# Exploring a minibinder's interface with a DUF7344 protein

The target is a DUF7344 domain-containing protein from *Halobellus inordinatus*. Its site is mostly helical and combines hydrophobic side chains with arginines and acidic residues.

Target sequence: MDDRRRRYVLYALAEDPEWTLQELATRLVAWEEGVEDDDVGPHCRERRYISLYHTHLPKLADEDVVEFDADAERITSGERAAEVIEFLAAVE

The starting minibinder, 67 residues long: SEFDREVEALKRELGDPEVERKLEAALEILRRKVEAGEIRSEEEARRLFEMILELARDRAEEKRAAQ

The predicted pose of the binder on its target:
């Protein structure tokens, strides 16, 4: 489950190289629940926001997969993002 | 090693020679990047590849659960 959310972060970066944390949390809920972004409730979004902020984005940033500015709450592609995305596609 | 066992387990789960070749090629690419100084150490390369394996394993599990 935690690895799945980190995988979804990489899918998001494949679509757009720049995200706010709120946008990313919304997108994770939409993918996990099978709903549109506009239908994502604030409680569900908050849960993903917390796990992204404290767990998933720091782990990805430690490996240079994302650049996570925690103060600005912005996420961009890290130096290794393209390599990881390519390898994930191999196992699809 | 534990890393090698994880790679072999993933290959068996997928049963796809193409995936196997890509994973082995990825290891060689990471090793060459360490030698060229693009990745600071083999330890950093190993941690990155371990993250890739975790993510690939999760995807394989997701596929099986969806069947």
């Amino acid at each position: 489950m935690d690895d799945r959310r980190r995988r979804y972060v990489l899918y998001a970066l494949a679509e757009d190289p720049e995200w706010t944390l709120q946008e990313l949390a919304t997108r994770l809920v939409a993918w996990e629940e099978g709903v549109e972004d506009d239908d994502v409730g604030p409680h569900c979004r908050e849960r993903r926001y917390i796990s992204l902020y404290h767990t998933h984005l720091p782990k990805l940033a430690d490996e240079d997969v994302v650049e996570f500015d925690a103060d600005a709450e912005r996420i961009t592609s890290g130096e290794r993002a393209a390599e990881v995305i390519e390898f994930l596609a191999a196992v699809e | 090693s534990e890393f090698d066992r994880e790679v072999e387990a993933l290959k068996r789960e997928l049963g796809d020679p193409e995936v196997e070749r890509k994973l082995e090629a990825a290891l060689e690419i990471l090793r060459r990047k360490v030698e060229a100084g693009e990745i600071r150490s083999e330890e950093e390369a190993r941690r990155l590849f371990e993250m890739i394996l975790e993510l690939a394993r999760d995807r394989a599990e997701e596929k099986r659960a969806a069947q």

Every structure and every effect on binding here is a computational judgment, with nothing measured. Each step makes swaps in the binder's parent sequence, the best design up to that point, and is compared with it.

## 1. E62->L

What does leucine do at this position in binder helix 3?

It is expected to hurt. Binder E62 forms salt bridges with target R4 and R7 and hydrogen-bonds to target Y8. Leucine can do neither, which may be why the variant cannot be placed reliably.

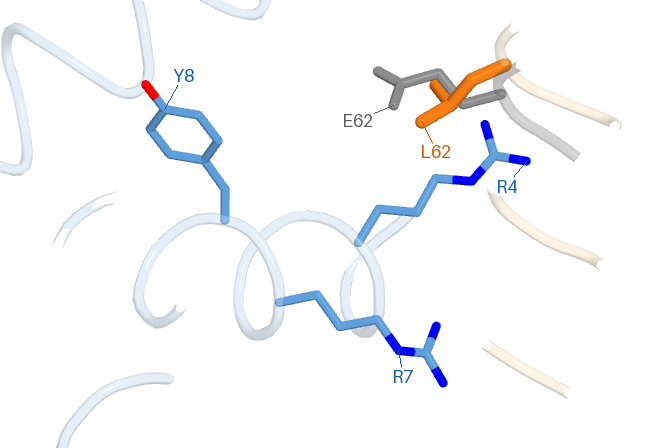
E62->L near target R4, R7 and Y8, with the old side chain gray, the new one orange and target residues blue. Here and below, any dashes link polar atoms that lie close in one sampled model; only those that persist from model to model count as bonds in the text.

## 2. L55->Y/E62->K

How do tyrosine and lysine fare together in helix 3?

They bring a predicted loss, with no dependable pose. Binder L55 lies against target D3, R6, R7 and L88, where tyrosine's hydroxyl may fit badly. K62 would put positive charge beside the target's arginines. Either swap could be responsible.

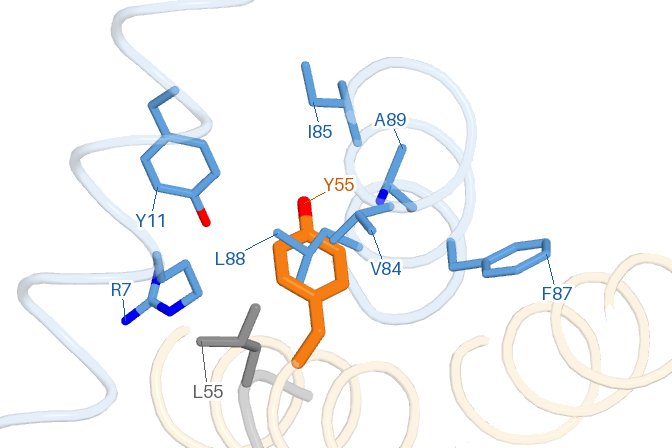
L55->Y laid onto the parent's pose, among target R7, Y11, V84, F87 and L88.

## 3. R59->L

What follows if this helix 3 arginine becomes leucine?

Predicted binding is about unchanged, and the parent sequence stays. The binder gives up a salt bridge with target E92 but also sheds a like charge near target R7, so the effects may cancel. The pose shifts, and L59 only grazes target V91.

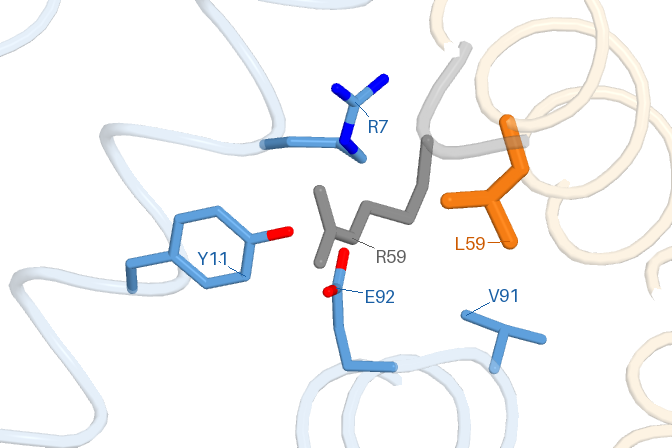
R59->L with target R7, Y11, V91 and E92.

## 4. E54->D

Does shortening this helix 3 acid matter?

It is expected to help, and is carried forward. Binder E54 pairs with target K59 but sits near the negative target D3, whereas D54 merely brushes target R6. Reduced repulsion may outweigh the lost pairing. Elsewhere, binder L30 meets target F87, while binder R47 and M51 let go of target E63 and L60, respectively.

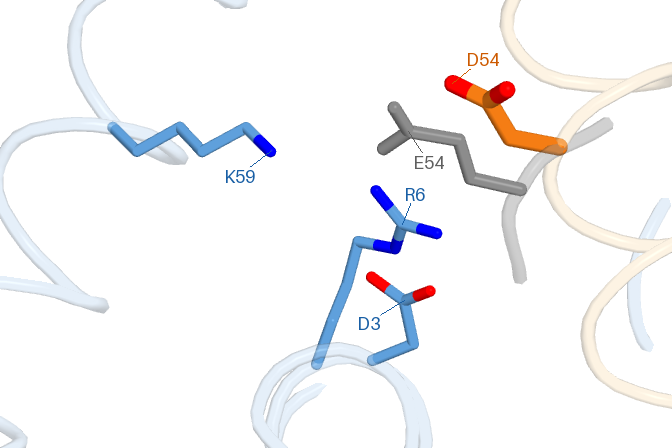
E54->D beside target D3, R6 and K59.

## 5. M51->G

What happens when this helix 3 side chain is removed?

The predicted loss is large. Binder M51 rests on target E63 and V65, and the variant has no convincing placement. Glycine probably leaves a gap and may also loosen the helix.

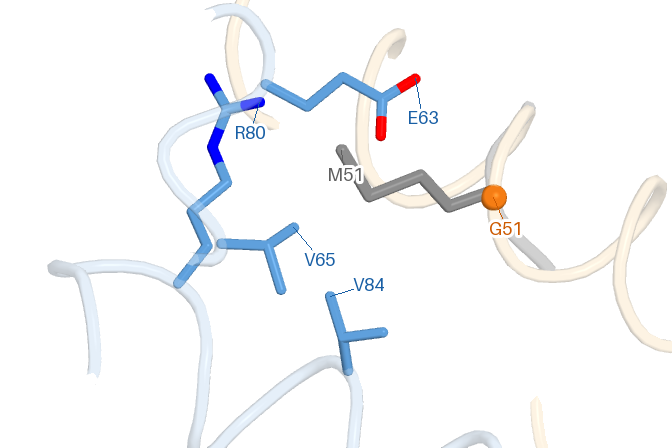
M51->G laid onto the parent's pose, with target E63, V65, R80 and V84.

## 6. K33->Y/L55->F

What comes of adding aromatic rings to helices 2 and 3?

This is a better predicted binder, and both swaps are kept. Binder Y33 replaces lysine's salt bridge to target E86 with a hydrogen bond and lies along target E83, E86 and F87. Binder F55 retains leucine's contacts with target F87 and L88 and adds R7, L10, V84 and V91. Broader packing plausibly explains the gain, though neither swap can be credited separately.

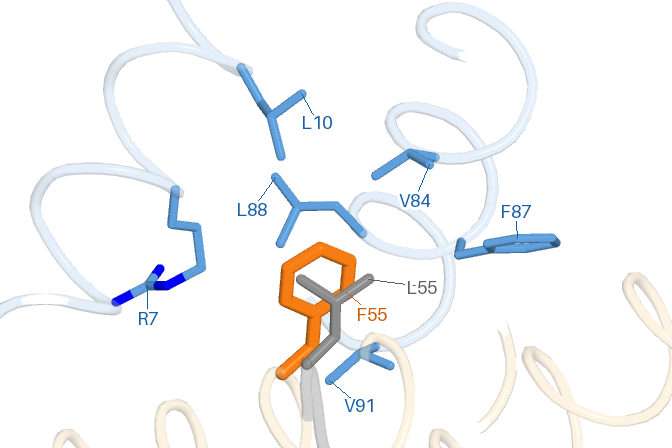
L55->F among target R7, L10, V84, F87, L88 and V91.

## 7. I52->Y/D58->E

How does helix 3 respond to two larger side chains?

They are expected to hurt badly, and the pose becomes uncertain. In the parent sequence, I52 touches target F87 and D58 pairs with target R7. Tyrosine may crowd the first contact, or the longer acid may misalign the second.

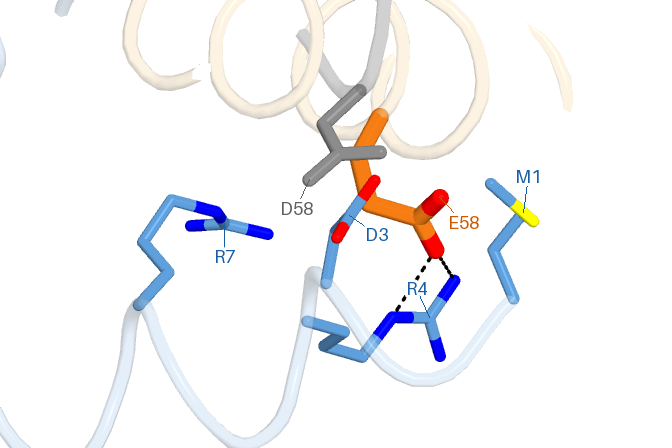
D58->E near target M1, D3, R4 and R7.

## 8. L30->M/L48->V

What if leucines in helices 2 and 3 become other hydrophobic residues?

The result is a poorer predicted binder. Both positions touch target F87 before and after, so their own contacts explain little. Binder M51 loses target E63, and binder E38 approaches the like-charged target E83, either of which might contribute.

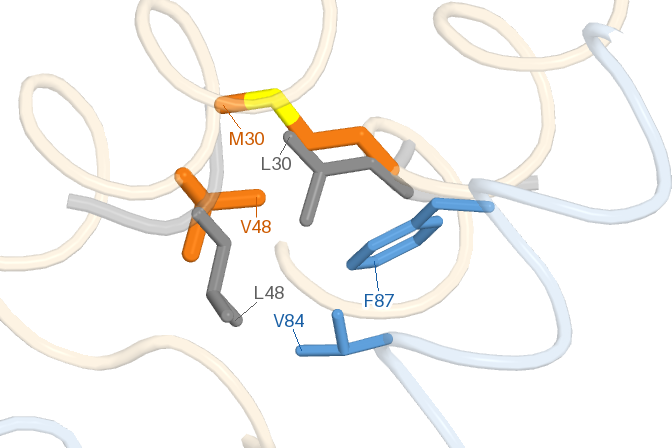
L30->M/L48->V with target V84 and F87.

## 9. M51->N

How does a small amide fare at this helix 3 position?

It brings a large predicted loss. Binder M51 now lies against target E63, V65 and V84. Shorter, polar asparagine probably cannot cover those valines, and no reliable complex emerges.

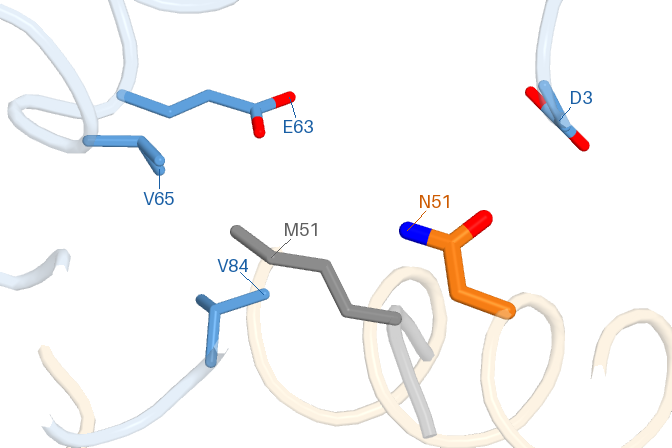
M51->N near target D3, E63, V65 and V84.

## 10. E44->Q/M51->F

What is the effect of neutralizing an acid and adding a ring in helix 3?

The pair is expected to hurt greatly. Binder E44's salt bridge with target R80 dwindles to a glancing contact. F51 keeps methionine's partners and adds target L60, so more contact need not mean a better fit. The lost charge, the rigid ring or both may be to blame.

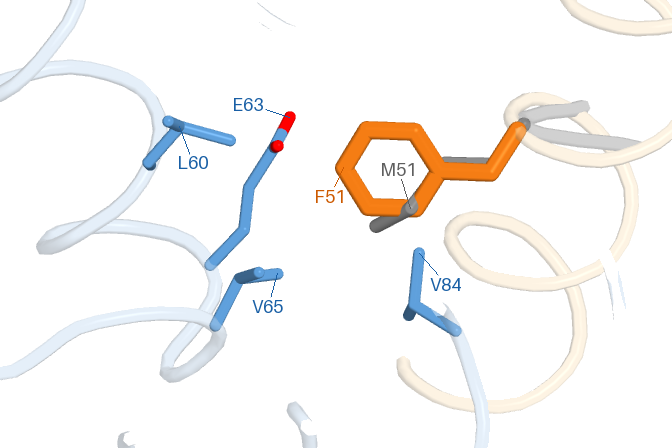
M51->F with target L60, E63, V65 and V84.

## 11. L48->V

What does this helix 3 swap do by itself?

It makes a far poorer predicted binder, with no trustworthy pose. Binder L48 leans on target F87, and valine, being shorter and less suited to helices, may support that packing poorly. The milder loss in step 8 suggests that M30 partly compensates there.

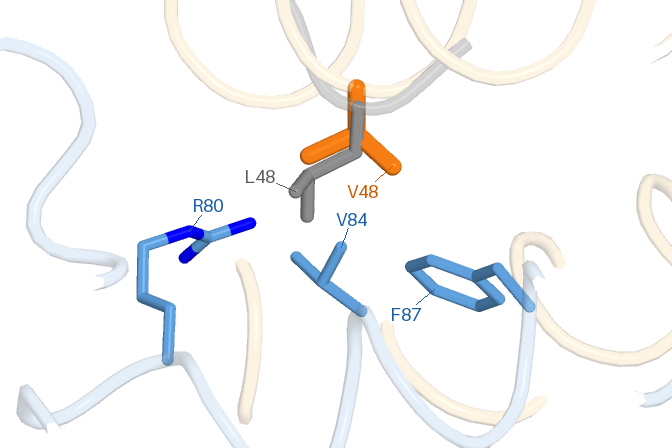
L48->V beside target R80, V84 and F87.

## 12. E20->A/K63->R

How do alanine in helix 2 and arginine in helix 3 change the picture?

They give a predicted gain and join the parent sequence. Neither position holds a consistent target contact before or after. Binder E44 gains packing against target R80, but the contacts offer no clear explanation.

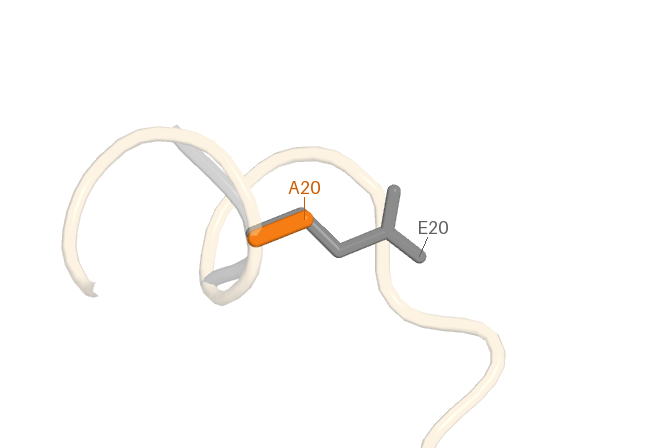
E20->A, with no target residue close enough to draw.

## 13. I52->L/A56->G

What results from moving one methyl group and deleting another in helix 3?

A large predicted loss follows. Binder L52 still meets target F87, but binder F55 no longer does, and G56 lacks alanine's light touch on target V91. Altered branching or a more flexible helix could disturb the packing.

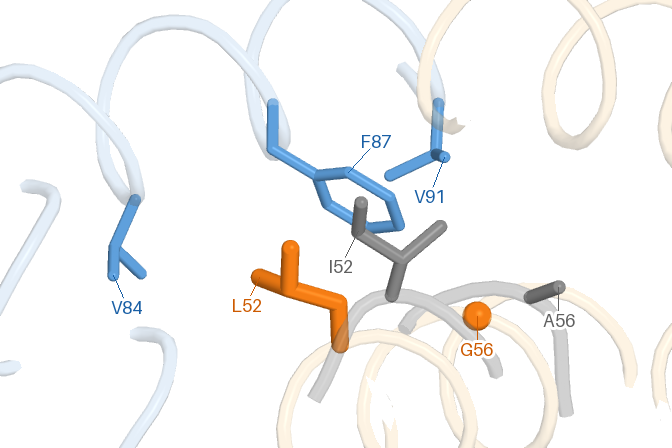
I52->L/A56->G with target V84, F87 and V91.

## 14. D58->L

What happens when leucine replaces this helix 3 acid?

The swap is expected to help, and is retained. Binder D58 forms a salt bridge with target R7 but also lies against the negative target D3. L58 nestles against target D3, R4 and R7, while binder F55 loses its R7 contact. As in step 4, removing a charge near D3 may be worth more than a salt bridge.

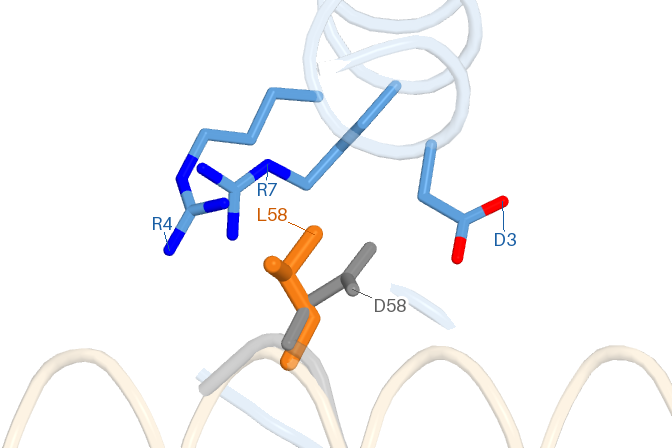
D58->L against target D3, R4 and R7.

## 15. M51->K

How does lysine compare with methionine here in helix 3?

It is expected to hurt severely, and the binder's placement is unresolved. Binder M51 sits on target V84. Lysine is similarly long and flexible, but burying its charge there is probably costly.

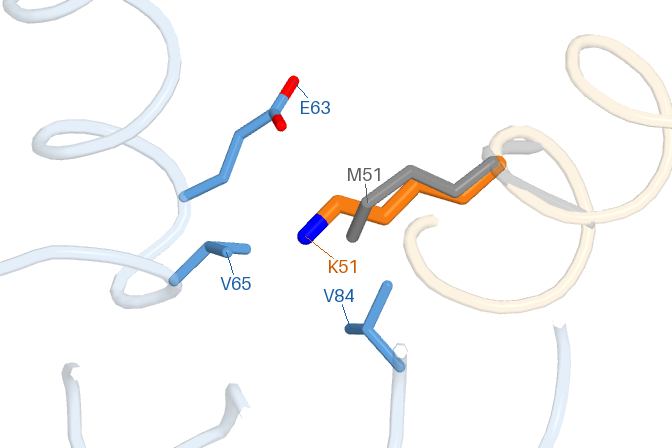
M51->K near target E63, V65 and V84.

## 16. I52->S

What does serine do at this helix 3 position?

The variant is a much poorer predicted binder, without a credible pose. Binder I52 presses against target F87, and a small polar side chain probably leaves that ring poorly covered.

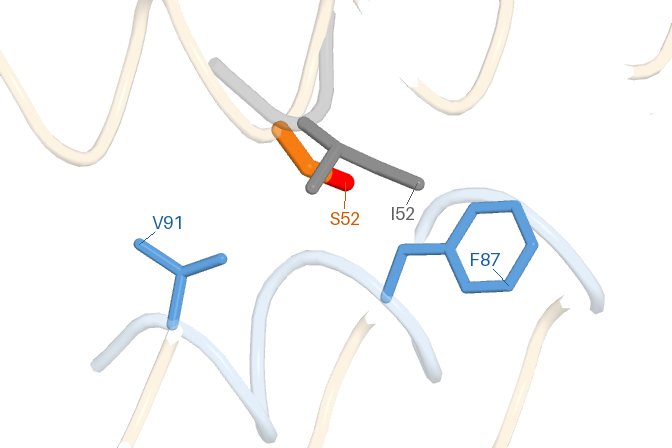
I52->S with target F87 and V91.

## What this target wants from a binder

The best design overall carries E20->A/K33->Y/E54->D/L55->F/D58->L/K63->R. It is a far better predicted binder than the start, with a confidently modelled interface.

Final sequence: SEFDREVEALKRELGDPEVARKLEAALEILRRYVEAGEIRSEEEARRLFEMILDFARLRAEERRAAQ

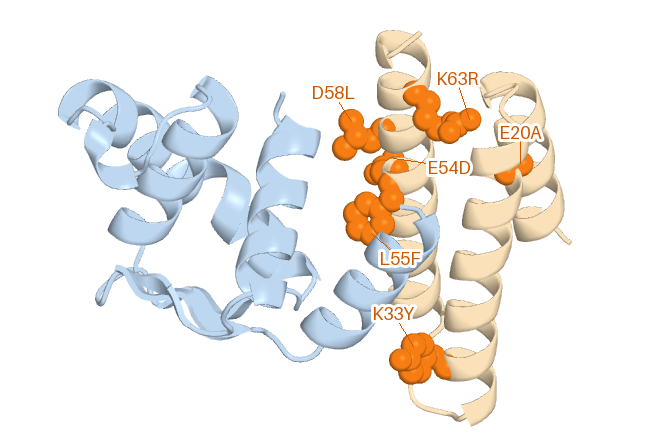
The final complex, with the target pale blue, the binder pale orange and side chains that differ from the start as orange spheres.

The predictions favor a hydrophobic cluster around target F87, built from binder I29, L30, Y33, L48, I52 and F55. The aromatic residues Y33 and F55 are favored as a pair, with F55 also reaching target L10, V84, L88 and V91. Methionine at binder position 51 covers target V84, and every variant replacing it is a large predicted loss.

Around this core, the preferred charge depends on the neighbors. Binder E62 pairs with target R4 and R7, binder E44 with target R80, and binder R40 with target E79. Near target D3, the predictions prefer leucine at binder position 58 and the shorter acid at 54.

They argue against glycine, asparagine or lysine at binder position 51, serine at 52, valine at 48, and removing the acid at 62.